Student: The target is phosphopantetheine adenylyltransferase: MKIVIVSGYFNPLHGGHLDMIEAAAAMGDKLIVIVNNDKQQLLKKGKIILDESNRLRLMRALKGVDQVILSIDEDPSIIKSLEMVAGQYPGDELIFANGGDRDTEKAIPEADVCKKYNIQMRFDAGKGKPDSSTRINQATGKE

The starting binder is: DNDEKYYKMSKAELAQVLVDTFYQAVVNGEFTDSAKLTFYEVFKQYLSDSPENSKDEKDKFNYLLDKIYELALQ

Modelled complex:
Amino acid sequence: MKIVIVSGYFNPLHGGHLDMIEAAAAMGDKLIVIVNNDKQQLLKKGKIILDESNRLRLMRALKGVDQVILSIDEDPSIIKSLEMVAGQYPGDELIFANGGDRDTEKAIPEADVCKKYNIQMRFDAGKGKPDSSTRINQATGKE
Amino acid sequence: DNDEKYYKMSKAELAQVLVDTFYQAVVNGEFTDSAKLTFYEVFKQYLSDSPENSKDEKDKFNYLLDKIYELALQ
Repeated sequence: MKIVIVSGYFNPLHGGHLDMIEAAAAMGDKLIVIVNNDKQQLLKKGKIILDESNRLRLMRALKGVDQVILSIDEDPSIIKSLEMVAGQYPGDELIFANGGDRDTEKAIPEADVCKKYNIQMRFDAGKGKPDSSTRINQATGKE
Repeated sequence: DNDEKYYKMSKAELAQVLVDTFYQAVVNGEFTDSAKLTFYEVFKQYLSDSPENSKDEKDKFNYLLDKIYELALQ
């Protein structure tokens, strides 16, 4: 299977997240969403808008989202969480899809774990450049 | 994902963001039928966790809650 992985705080969930989820779901056969935990949210922004329990419930409610995982990481990365997912799908093609504000693998702390587990990084999910968004939708094989 | 603006919003503004997000998801068929009520419950809890606000804010929250409930039943 082609397994697509996205991550985010979703705090709060907004329309841009919905667009990213739709684009990522179209990239493969299964979509896994890693939700950053409340500890990570407090470290990054010092404030929680929606707690992790409710953020998990909302992510699990979306069509096209097949699995939702609360991050097990204690720093602002999802390195350990990606490693855990790779261990759950050892024979599958893995894609870590990123939104438009993370546009190179050099800027992503997860780059090394992705190389270690042969996780392909993509940077065209969600509110991308017009060409990227258009090509993703057309590449899904829908008319 | 530049979410910095949401951390500067009032509770009432954030409530509107959540309603707009739910409306988008319903219009685009992005929620499962059984899951529409999940968003209503999350939103209702979010509003109940707020400190008491002005009458205008309370009226807005009740309006938004009713709107979400109607959409969740579709």

Tutor: Every structure and outcome here is a computed prediction, not a measurement.

Student: Binder Gln24, in helix 2, touches target Leu18 and hydrogen-bonds to Asp19. Would p.Gln24Leu make the binder better?

Tutor: Probably not; it looks unchanged, so the parent sequence, our best so far, stays. Leucine contacts target Leu18 and Ile136, perhaps offsetting the lost hydrogen bond.

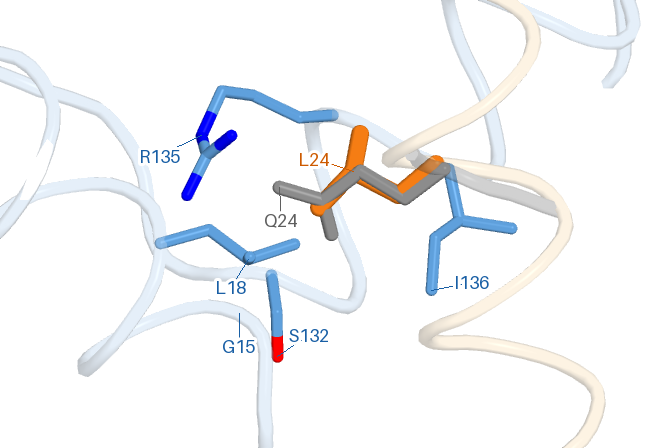
Edit p.Gln24Leu near target Leu18 and Ile136, with the old side chain gray, the new orange and target residues blue. These views use one predicted model apiece and draw its polar contacts as dashes; the text follows the consensus of the predictions, so the two can differ.

Student: Binder Val42, in helix 3, meets target Asn54 and Leu58. Does p.Val42Tyr outperform the parent sequence?

Tutor: No, it is predicted to underperform. Tyrosine contacts target Leu50 and Leu58 in a shifted pose, suggesting the ring is too bulky.

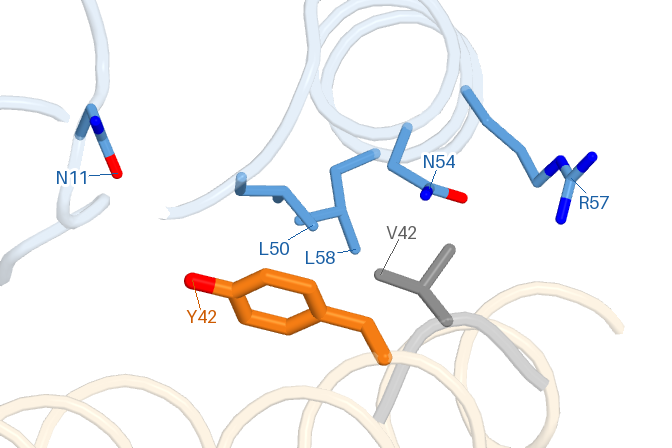
Edit p.Val42Tyr near target Leu50, Asn54 and Leu58.

Student: Binder Val17, in helix 2, grazes target Pro12, Leu13 and His14. Would p.Val17Tyr be a stronger or weaker candidate?

Tutor: Much weaker, it seems. No reliable binding arrangement emerges, possibly because tyrosine cannot fit against this target loop.

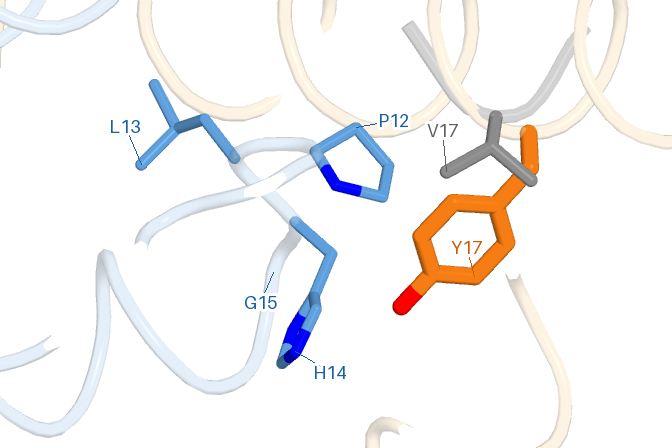
Edit p.Val17Tyr overlaid on the parent pose, near target Pro12, Leu13 and His14.

Student: Binder Ala35, in helix 3, rests on target Ala61. Does p.Ala35Phe improve binding?

Tutor: No, predicted binding is worse. The ring also reaches target Leu13, Leu58 and Leu62, but the pose moves and binder Thr21 loses target Leu13 and His14. Bulk here may lever helix 2 out of place.

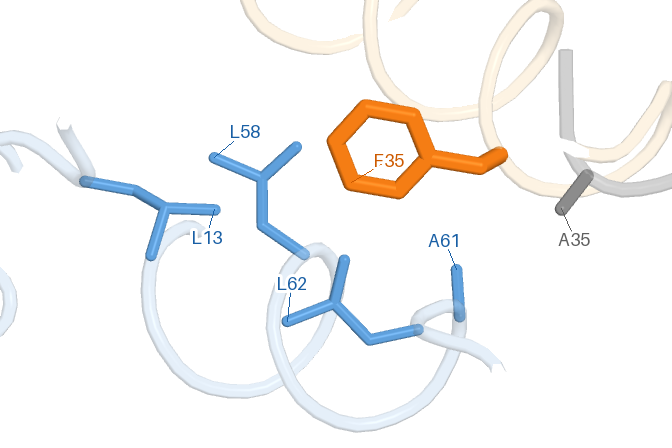
Edit p.Ala35Phe near target Leu13, Leu58, Ala61 and Leu62.

Student: Binder Tyr46, in helix 3, lies against target Leu50. Tell me plainly whether p.Tyr46Val helps or harms.

Tutor: It harms predicted binding. Valine still touches target Leu50 but probably covers it less well. Binder Tyr7 also loses its hydrogen bond to target Asn11's backbone.

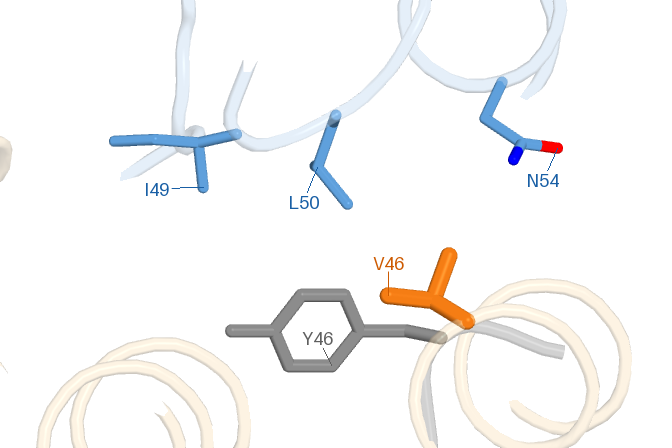
Edit p.Tyr46Val near target Ile49 and Leu50.

Student: Binder Phe31, in a loop, presses against target Ala61 and Leu62. Would p.Phe31Leu make the binder better?

Tutor: Probably, yes, by a lot; this design becomes the parent sequence. Leucine only skims that patch, and binder Thr32 loses its backbone bond to target Ala61. However, binder Gln24 gains a hydrogen bond to target Gly15's backbone, and binder Phe39 reaches target Leu13. The smaller residue may let both helices settle better.

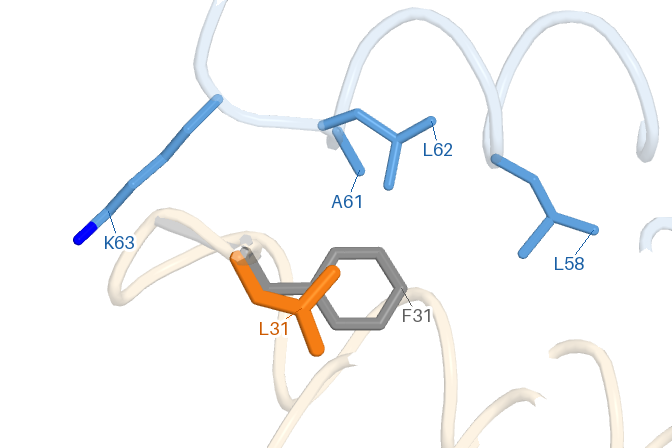
Edit p.Phe31Leu near target Ala61, Leu62 and Lys63.

Student: Binder Phe39, in helix 3, now contacts target Leu13, Leu58, Ala61 and Leu62. Does p.Phe39Met outperform the parent sequence?

Tutor: No, it is expected to underperform badly. Methionine keeps only target Leu58; a flexible chain apparently fills this hydrophobic patch less well than a ring.

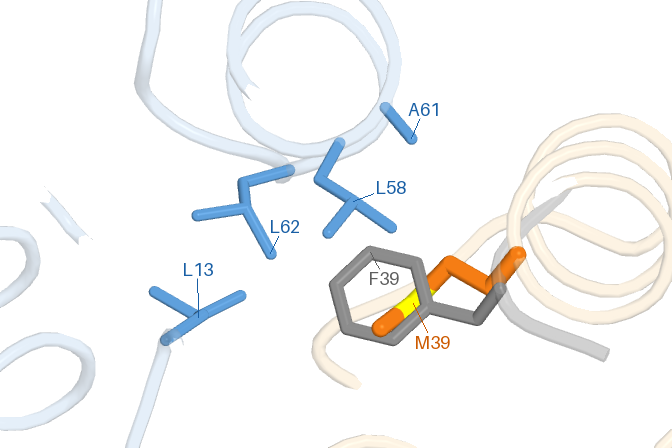
Edit p.Phe39Met near target Leu13, Leu58, Ala61 and Leu62.

Student: Binder Gly29, in the loop, brushes target Lys63. Would p.Gly29Asn be a stronger or weaker candidate?

Tutor: Neither; it seems equivalent and is not kept. Asparagine hydrogen-bonds to target Lys63 through backbone and side chain, perhaps merely replacing bonds to water.

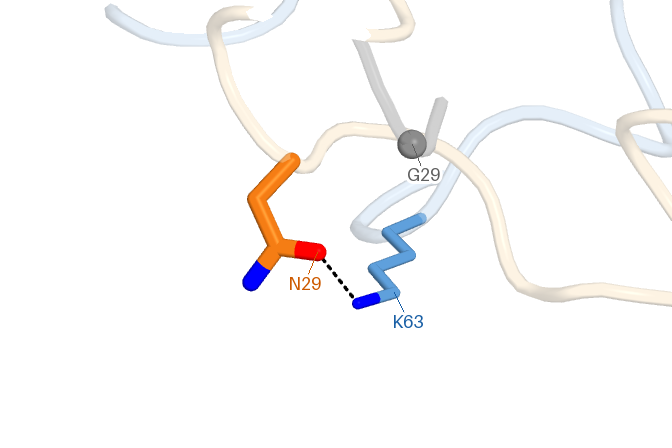
Edit p.Gly29Asn near target Lys63.

Student: Binder Leu18, in helix 2, lightly touches target Pro12, Leu13 and Leu50. Does p.Leu18Phe improve binding?

Tutor: No, predicted binding stays about the same, so leucine remains. Phenylalanine sits more snugly against target Pro12 and Leu50, with no evident benefit.

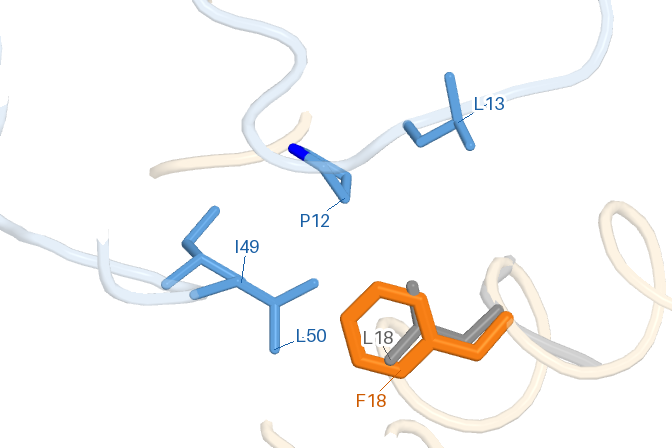
Edit p.Leu18Phe near target Pro12 and Leu50.

Student: Binder Phe43, in helix 3, leans on target Leu58. Does p.Phe43Trp help or harm?

Tutor: It harms predicted binding greatly. Tryptophan keeps target Leu58 and adds Leu50, so the contacts alone don't explain the drop.

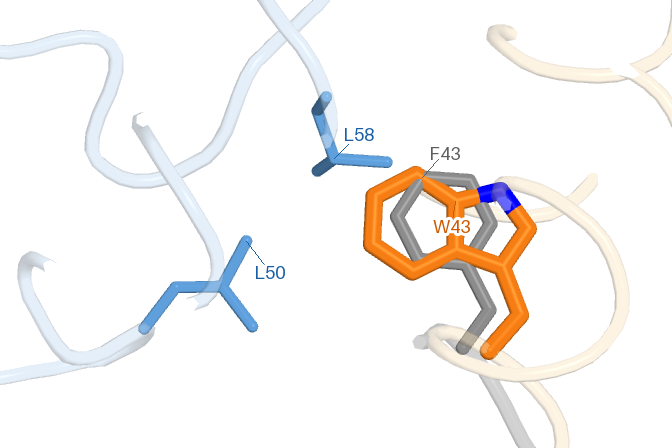
Edit p.Phe43Trp near target Leu50 and Leu58.

Student: Back to binder Phe39, against target Leu13, Leu58, Ala61 and Leu62. Would p.Phe39His make the binder better?

Tutor: Probably not; it looks worse. Histidine hydrogen-bonds to target Leu58's backbone and touches Leu58 and Leu62, but loses Leu13 and Ala61. A smaller, polar ring likely suits this greasy surface less.

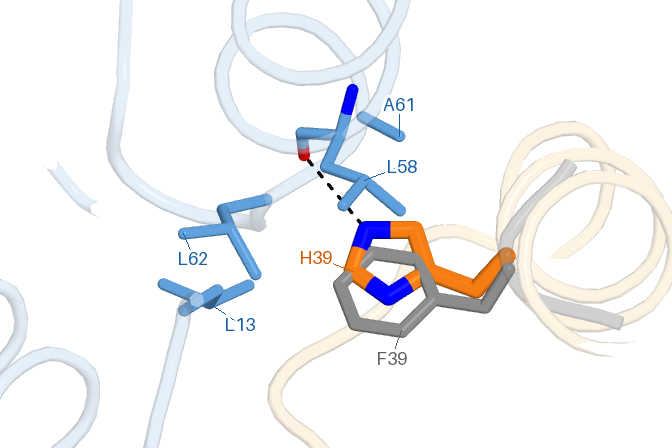
Edit p.Phe39His near target Leu13, Leu58, Ala61 and Leu62.

Student: Binder Tyr6, in helix 1, covers target Pro12 and His14. Does p.Tyr6Thr outperform the parent sequence?

Tutor: No, it falls far behind in the prediction. Threonine keeps target Pro12 and bonds to Asn11's backbone, but loses His14. Binder Tyr7 also loses its contacts with target Asn11, Lys45 and Ile49, so the original ring may help position its neighbor.

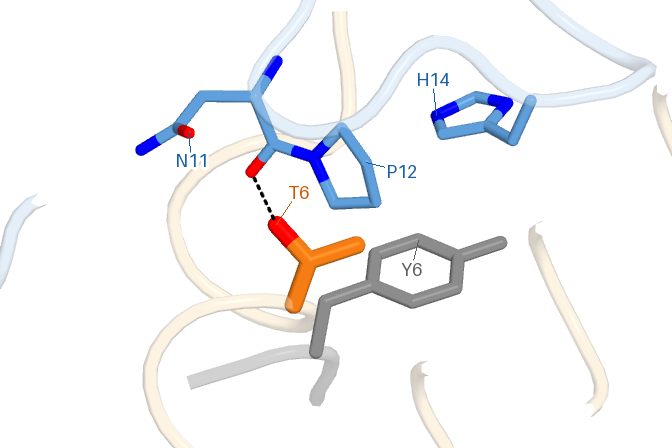
Edit p.Tyr6Thr near target Asn11, Pro12 and His14.

Student: Binder Ala25, in helix 2, just reaches target Leu18. Would p.Ala25Trp be a stronger or weaker candidate?

Tutor: Far weaker, it seems. Tryptophan contacts target Leu13, His14 and Leu18, but the pose changes and binder Thr21 loses its hold on target Leu13. The large ring probably acts as a wedge.

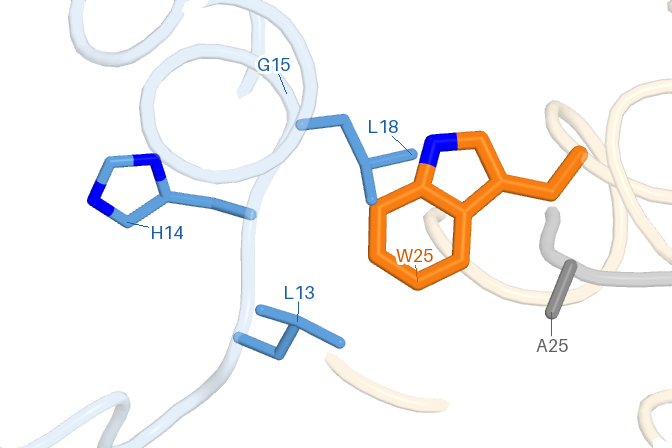
Edit p.Ala25Trp near target Leu13, His14 and Leu18.

Student: Binder Thr32, in the loop, skims target Ala61 and Lys63. Does p.Thr32Tyr improve binding?

Tutor: No, modelled binding is worse. Tyrosine lies along target Ala61, Leu62 and Lys63, restoring the backbone bond to Ala61. Yet binder Gln24 loses target Gly15 and binder Phe43 loses target Leu58, suggesting the loop gains at the helices' expense.

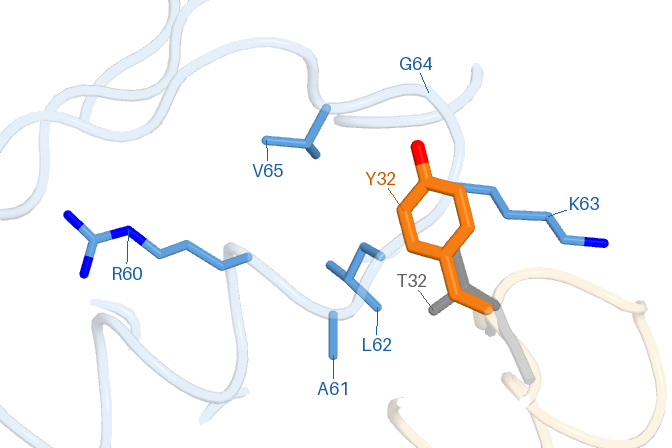
Edit p.Thr32Tyr near target Ala61, Leu62 and Lys63.

Student: Binder Gln24 now hydrogen-bonds to target Gly15 and Asp19 while touching Leu18. Tell me plainly whether p.Gln24Glu helps or harms.

Tutor: It harms predicted binding. Glutamate keeps target Leu18 but loses both bonds and puts a negative charge beside Asp19. Since neutral leucine is tolerated in the starting binder, repulsion is the likelier cause.

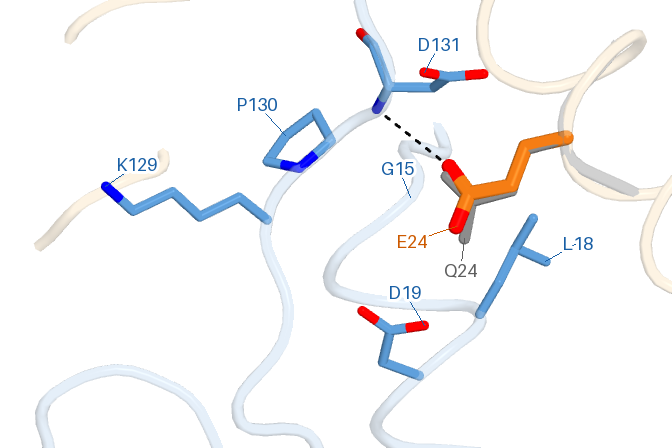
Edit p.Gln24Glu near target Gly15, Leu18 and Asp19.

Student: Binder Ala35 still rests on target Ala61. Would p.Ala35Met make the binder better?

Tutor: Probably not; it looks worse. Methionine touches only target Ala61. Binder Thr32 regains its backbone bond there, but binder Glu30 approaches the like-charged target Asp19. The longer side chain may fit awkwardly.

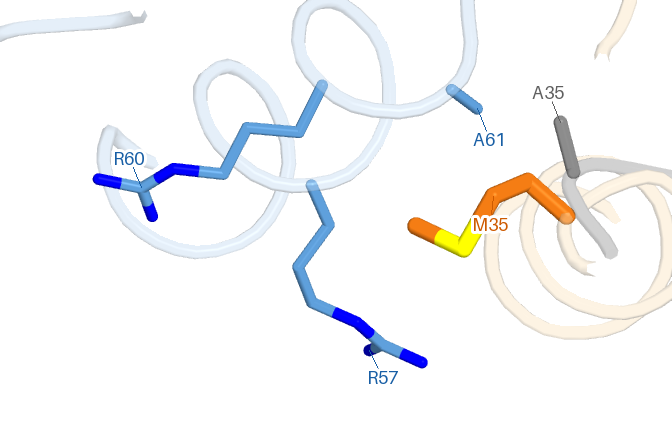
Edit p.Ala35Met near target Arg57, Arg60 and Ala61.

Student: Binder Phe39 spans target Leu13, Leu58, Ala61 and Leu62. Does p.Phe39Asn outperform the parent sequence?

Tutor: No, it is predicted to underperform severely. Small, polar asparagine retains only target Leu58, presumably leaving the hydrophobic patch poorly covered.

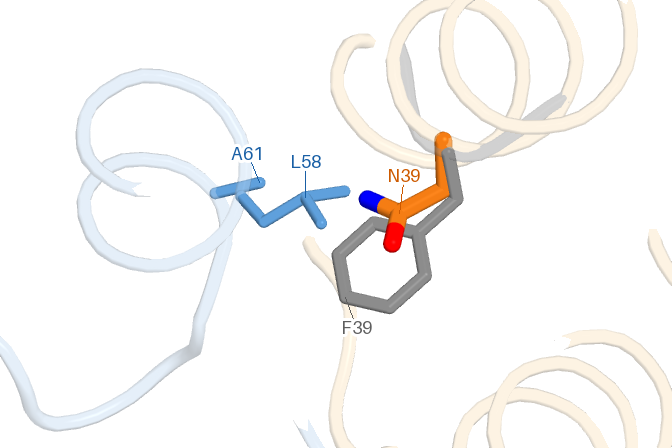
Edit p.Phe39Asn near target Leu58 and Ala61.

Student: Binder Ala25 grazes target Leu18. Would p.Ala25Ser be a stronger or weaker candidate?

Tutor: Weaker, it seems. Serine makes the same faint contact, so the interface offers no explanation. Its polarity or lower helix propensity may matter.

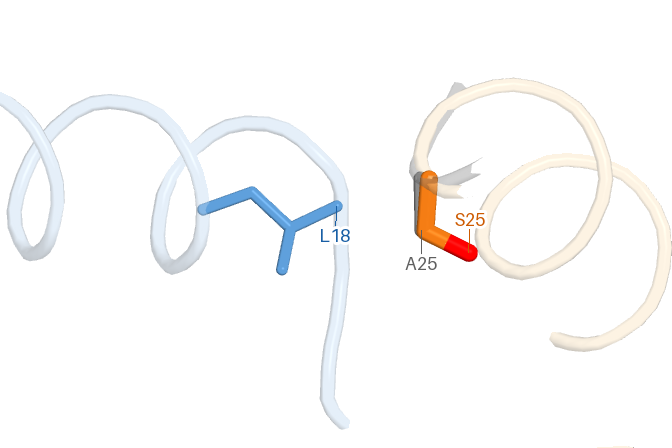
Edit p.Ala25Ser near target Leu18.

Student: Again, binder Ala35 sits against target Ala61. Does p.Ala35Gly improve binding?

Tutor: Yes, predicted binding goes up sharply, and the edit is kept. Glycine hardly touches target Ala61, while binder Thr32 now hydrogen-bonds to that residue's backbone through both its backbone and side chain. Removing the methyl probably lets the loop approach, consistent with phenylalanine and methionine faring worse.

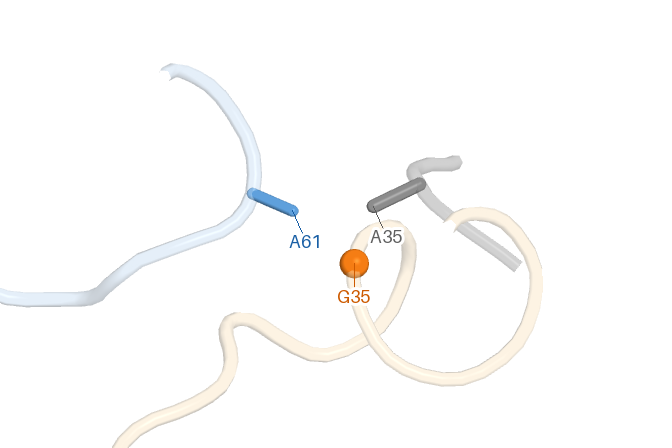
Edit p.Ala35Gly near target Ala61.

Student: Which design ranks best overall?

Tutor: The one carrying p.Phe31Leu and p.Ala35Gly, which ranks far above the start and has a confidently predicted interface: DNDEKYYKMSKAELAQVLVDTFYQAVVNGELTDSGKLTFYEVFKQYLSDSPENSKDEKDKFNYLLDKIYELALQ

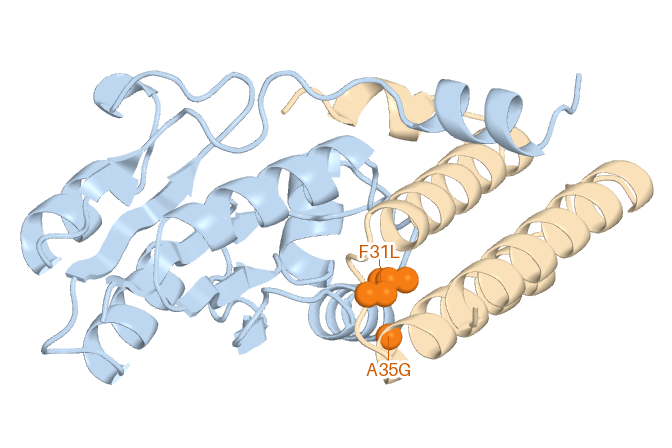
The final complex, with the target pale blue, the binder pale orange and the changes from p.Phe31Leu and p.Ala35Gly as orange spheres.

Student: What does this target want from a binder?

Tutor: The predictions favor aromatic rings at binder Tyr6, over target Pro12 and His14; binder Phe39, on target Leu13, Leu58, Ala61 and Leu62; and binder Tyr46, on target Ile49 and Leu50. Binder Val42 and Phe43 cover target Leu58 and fare worse with the larger replacements tried.

Around these, binder Tyr7, Thr21, Gln24 and Thr32 hydrogen-bond to the target's backbone, and binder Glu41 forms a salt bridge with target Arg57, though binder positions 7, 21 and 41 are untested.

Near target Ala61, the predictions favor less bulk: leucine at binder position 31 and glycine at 35. They disfavor large rings at binder positions 17, 25, 32 and 35, serine at 25, polar or flexible replacements at 39, and a negative charge at 24, facing target Asp19.